The target, an L,D-TPase catalytic domain-containing protein from Lactococcus lactis: MNTTTPSGNYATQAETAPHFYNAGEGMGANYAVSWKDHGIYLFHSVPVDGNGNYIMSEANKLGKTPSSHGCIRLSIYDSKWLYNQALSGTLPVGTPVSISRKKILI

The starting design, a 78-residue minibinder: GPLSFDAAVIDLEKGLLIFVSEEGEPVVFRFSPETIRKLAELMDEFYGPDAGPPFSPEVAEANRRRDRELDAEEIRSQ

At the site, the binder's third strand paired with the target's backbone from Pro96 to Ser100. Hydrophobic binder side chains covered the target's Phe43, Trp81, Leu82 and Leu91, while the binder's second helix lay against target residues Ser75 to Tyr77. All structures and outcomes here came from computation, and no affinity was measured.

The first step, Phe29Trp with Leu70Lys, ranked worse than the start. Phe29 had sat among the target's Phe43, Leu82, Leu91 and Val97, and Leu70 against its Tyr77. The variant could not be placed reliably. A larger ring may have crowded the hydrophobic patch, or the lysine may have suited the tyrosine poorly.

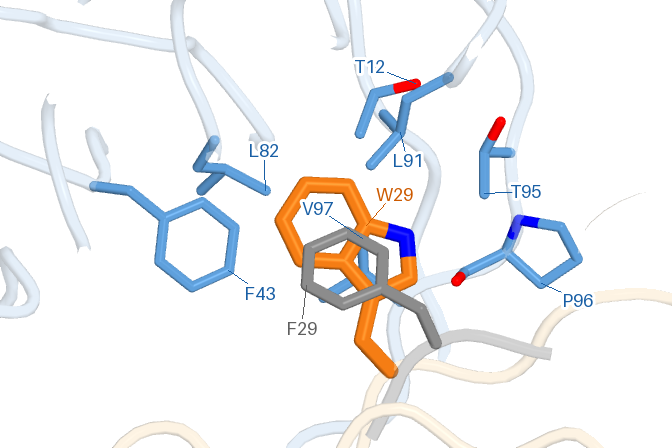
Phe29Trp near the target's Phe43, Leu82, Leu91 and Val97, with the old side chain gray, the new one orange and target residues blue. Throughout, dashed lines are the polar contacts of just the one model drawn; only those that persist from model to model count as bonds in the text.

Leu17Lys with Glu74Asp was computed to be unfavorable. Leu17, on the second strand, had touched the target's Trp81, and Glu74, on the second helix, its Ile76. No dependable complex emerged, perhaps because adding charge or shortening a side chain spoiled these nonpolar contacts.

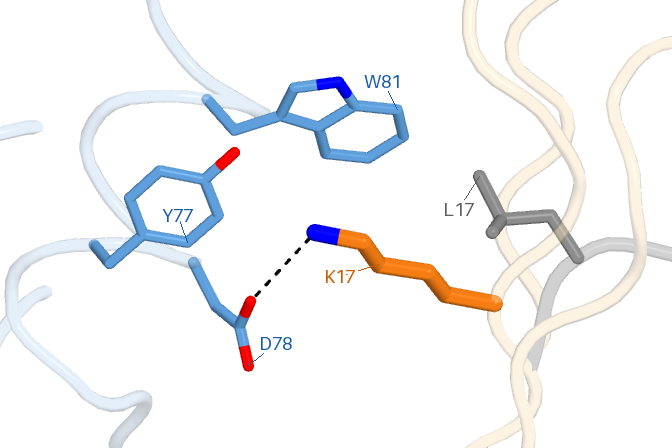
Leu17Lys with the target's Tyr77, Asp78 and Trp81.

Ser21His with Asp71Glu ranked lower. Ser21, on the second strand, had only grazed the target, whereas Asp71 had hydrogen-bonded to the backbone of the target's Ile76 and Tyr77. Both replacements added bulk, but the variant's position was too uncertain to assign a cause.

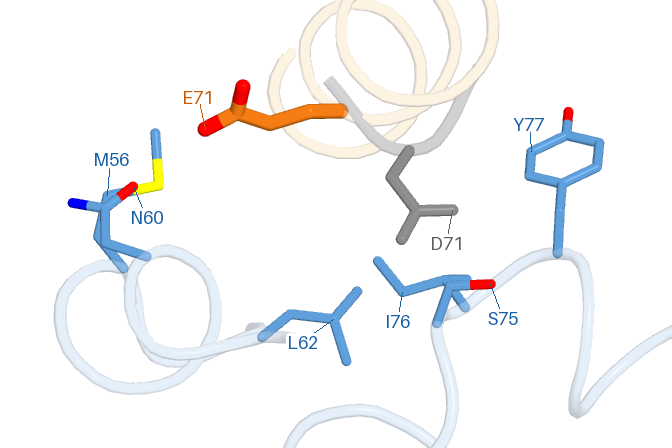
Asp71Glu, overlaid on the earlier pose, near the target's Ser75, Ile76 and Tyr77.

Arg30Leu made the design less likely to bind, by the model, and left it without a trustworthy pose. Arg30 had paired with the target's Pro96 through its backbone, which leucine could also do, so the contacts did not explain this.

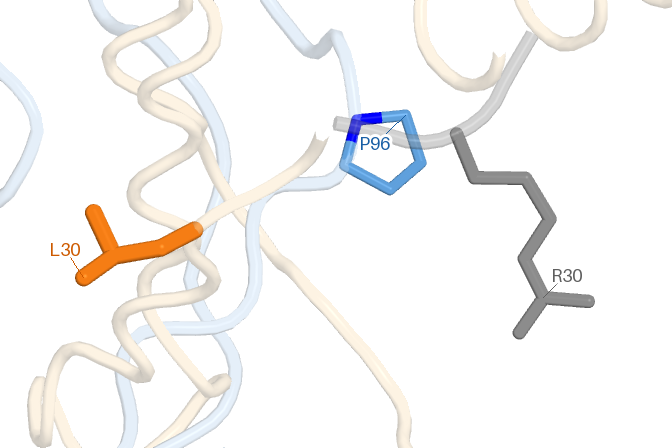
Arg30Leu, overlaid on the earlier pose, beside the target's Pro96.

Asp71Ser ranked far better and became the running best. The serine gave up the aspartate's hydrogen bonds and just brushed the target's Tyr54 and Ile76. The binder's Asp67 picked up a bond to the Ile76 backbone and no longer sat close to the target's negatively charged Asp78. That rearrangement may have mattered more than the serine's own contacts.

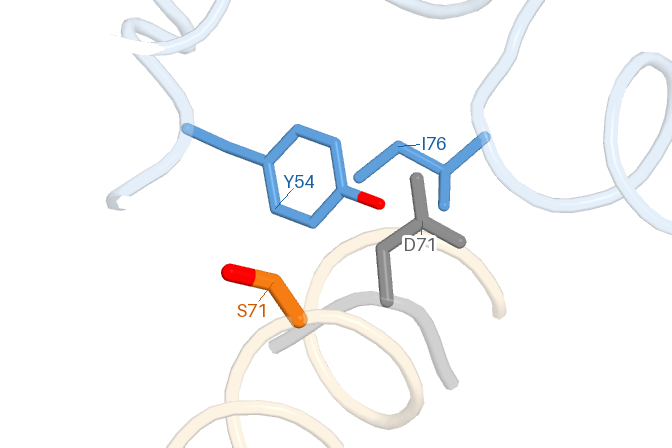
Asp71Ser near the target's Tyr54 and Ile76, with the old binder overlaid on the new pose.

With Ser71 in place, Pro26Glu and Asp67Thr together were computed to be unfavorable. Glu26 kept the strand's backbone bond to the target's Ser100 but lost proline's packing there and on Ile104. Thr67 lacked the bonds Asp67 had been making to the target's Ile76 and Tyr77, plausibly a cost with no Asp71 to supply them. The binder also shifted.

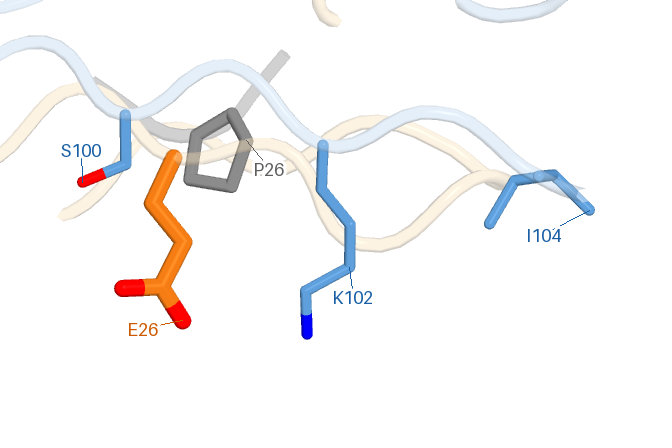
Pro26Glu with the target's Ser100, Lys102 and Ile104.

The combination of Phe5Tyr, Glu25Asp and Ser71Asp ranked far worse. Position 5, on the first strand, made no lasting contact with either ring, and Asp71 recovered its original bonds. Residue 25 moved from the target's Lys103 to its Ser100 and Arg101, while the binder's Gly24 lost a backbone bond to the target's Ile104.

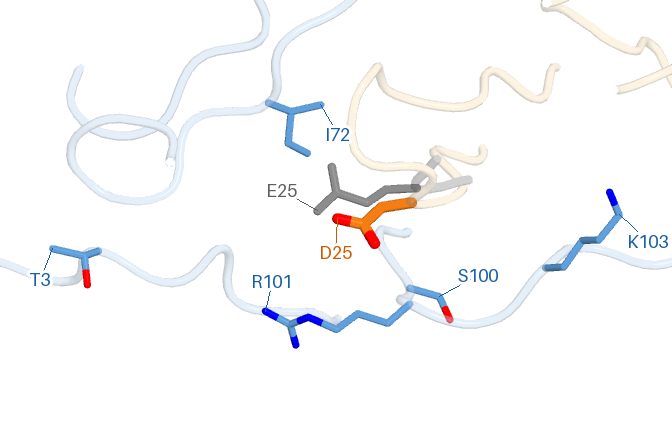
Glu25Asp with the target's Ser100, Arg101 and Lys103.

Gly24Asp was expected to give a weaker binder. The glycine's backbone bond to the target's Ile104 disappeared, the aspartate found no stable partner, and the pose moved. Glycine may have allowed a backbone shape that aspartate adopted less readily.

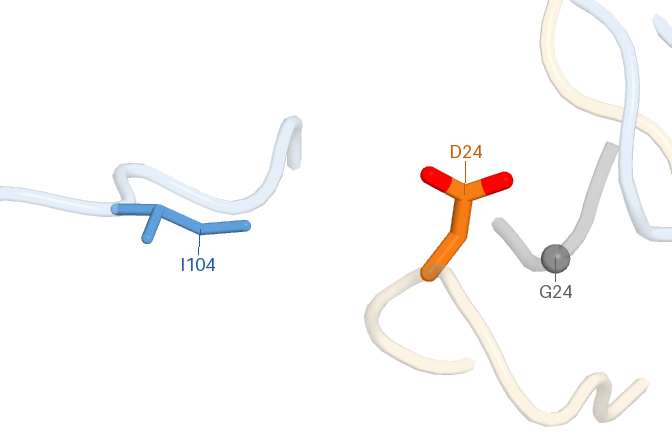
Gly24Asp beside the target's Ile104.

Phe5Tyr, Pro26Glu and Ser71Asp together ranked higher and were carried forward. In a shifted pose, Tyr5 lay against the target's Ile72, and both it and the binder's Leu3 formed backbone bonds with the target's Arg73. Glu26 kept the pairing with the target's Ser100, and Asp71 again held the target's Ile76 and Tyr77 backbone. Each replacement had already appeared in a lower-ranked variant, so the benefit seemed to depend on the combination.

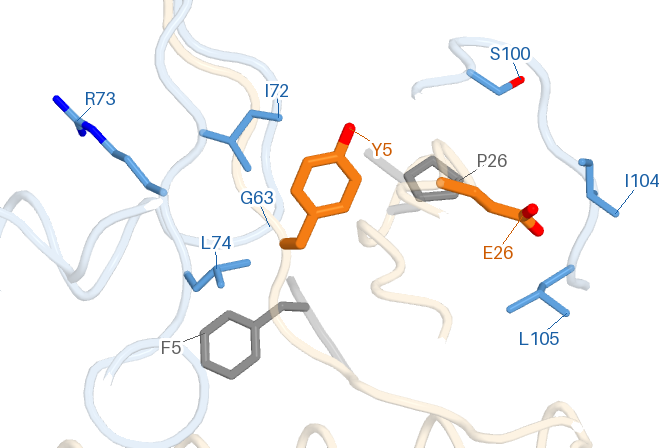
Pro26Glu and Phe5Tyr with the target's Ile72, Arg73, Ser100 and Ile104.

Val27Ala left the ranking about level and was not kept. Alanine still reached the target's Phe43, suggesting that a small nonpolar side chain sufficed at this strand position.

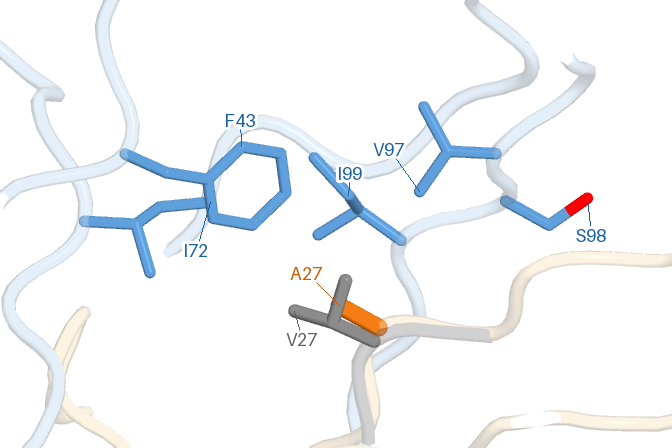
Val27Ala with the target's Phe43, Ile72 and Val97.

A step combining Glu25Lys, Phe29Arg and Lys38Arg was expected to produce a much weaker binder. No credible complex was found. Glu25 had rested on the target's Arg101, where lysine might be repelled, and arginine at 29 would bring charge into the hydrophobic patch around the target's Phe43. Lys38, on the first helix, had hardly met the target.

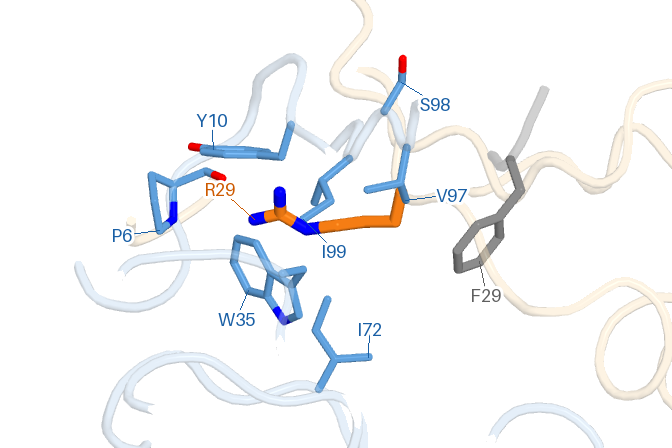
Phe29Arg, overlaid on the earlier pose, near the target's Ile72, Val97 and Ile99.

Ala60Val was computed to be favorable and joined the running best. Alanine, on the second helix, had made no consistent contact, whereas valine reached Ile106 at the target's C-terminus. The added hydrophobic packing was the likely reason.

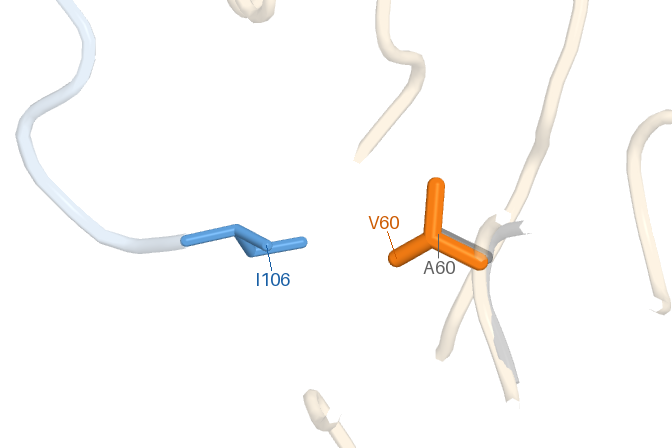
Ala60Val beside the target's Ile106.

Leu17Val ranked lower. Valine still touched the target's Trp81, but the binder's Phe19 traded the target's Leu82 for Trp81, Phe46 left the target's Lys80, and Tyr47 lost its bond to the target's Tyr77 backbone. The shorter side chain apparently unsettled the surrounding cluster.

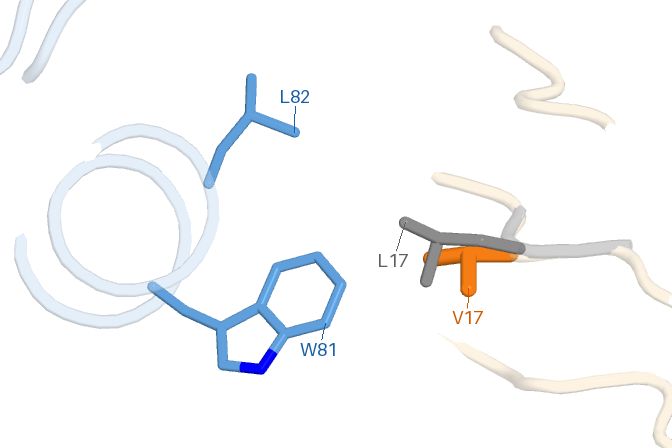
Leu17Val with the target's Trp81 and Leu82.

With Leu3Ile, Leu42Lys and Asp71Leu, the design was far less likely to bind, by the model, and its placement was unresolved. Leu3 had nestled against the target's Thr4, Thr5, Pro66 and Ser67, and Leu42 had skimmed its Trp81. Leucine at 71 could not make aspartate's hydrogen bonds, but Ser71 had done well without them, so their loss was an incomplete explanation.

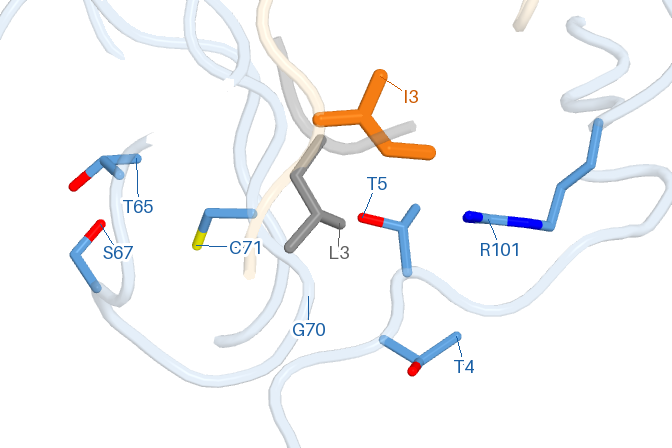
Leu3Ile with the target's Thr4, Thr5 and Ser67.

Ser32Pro with Asp67Thr ranked better, and both were retained. Loop position 32 had no steady contact before or after. Thr67 gave up a hydrogen bond to the target's Ser75 but removed a negative charge near its Asp78. Relieving that repulsion may have paid off now that Asp71 held the nearby target backbone, though proline could also have helped by stiffening the loop.

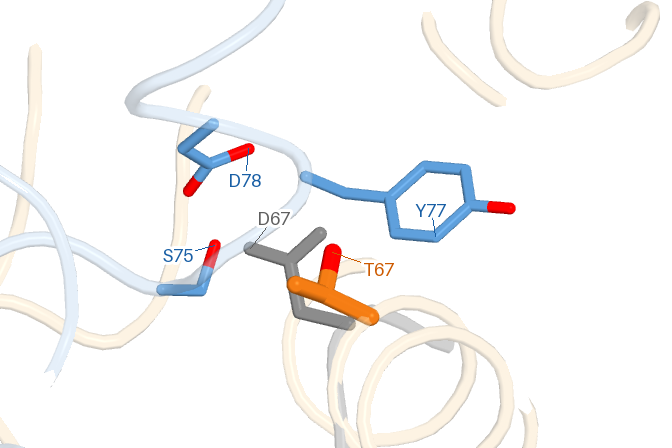
Asp67Thr with the target's Ser75, Tyr77 and Asp78.

Ser4Pro, Asp6Asn and Ala8Gln were together computed to be roughly neutral and were set aside. Gln8 gained a hydrogen bond to the target's Asp78, but Pro4 lost serine's bond to its Gly63, and Asn6 loosened from its Leu62. As the pose shifted, the binder's Glu22 replaced Leu3 and Tyr5 in pairing with the target's Arg73. Gains and losses appeared to cancel.

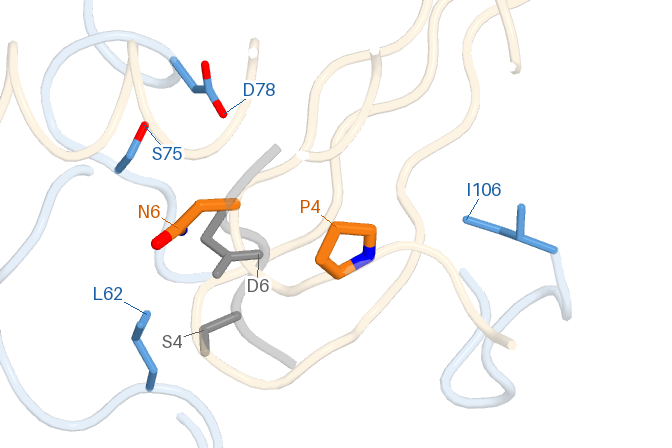
Ser4Pro and Asp6Asn near the target's Leu62, Ser75 and Asp78, with the old binder overlaid on the new pose.

Glu26Lys ranked about the same and was not adopted. Lysine kept the backbone bond to the target's Ser100 but lost glutamate's contacts with its Ile104, Leu105 and Ile106, which suggested that those contacts contributed little.

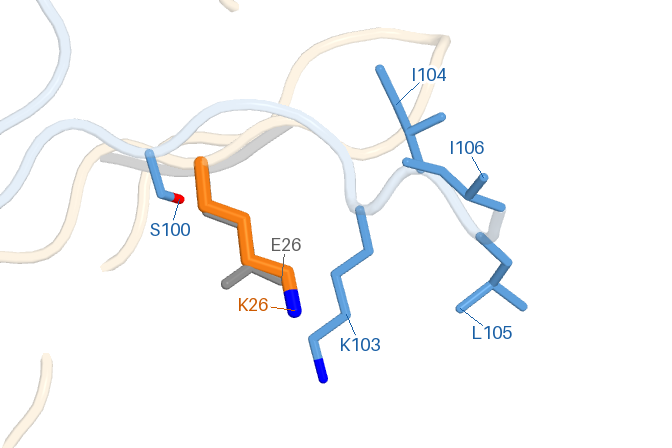
Glu26Lys with the target's Ser100, Ile104, Leu105 and Ile106.

The best design overall carried Phe5Tyr, Pro26Glu, Ser32Pro, Ala60Val and Asp67Thr, with position 71 back at aspartate. It ranked far better than the start, and its interface was predicted with confidence.

Its sequence: GPLSYDAAVIDLEKGLLIFVSEEGEEVVFRFPPETIRKLAELMDEFYGPDAGPPFSPEVVEANRRRTRELDAEEIRSQ

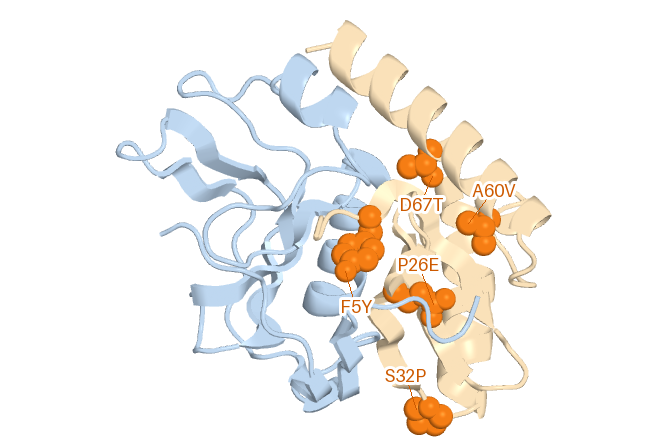
The final complex, with the target pale blue, the binder pale orange and side chains that differ from the start as orange spheres.

The predictions favored a binder that paired backbones with this target, through positions 26, 28 and 30 to the target's Ser100, Ser98 and Pro96, and through Leu3 and Tyr5 to its Arg73. They also favored hydrophobic cover: Phe29 in the patch around the target's Phe43, Leu17, Leu39, Met43, Phe46 and Tyr47 around its Trp81, and Val60 on its Ile106. Near the target's Asp78, the preferred designs had aspartate at either 67 or 71 to bond with the target's Ile76 and Tyr77 backbone, with a small neutral polar residue at the other position.

Position 26 tolerated either charge, and position 27 accepted alanine. The predictions disfavored shortening Leu17, putting leucine at 30, and replacing Gly24 with aspartate while it paired with the target. Charged residues at 17 or 29 and extra bulk at 29 or 71 also looked worth avoiding, although these were tried only alongside other replacements.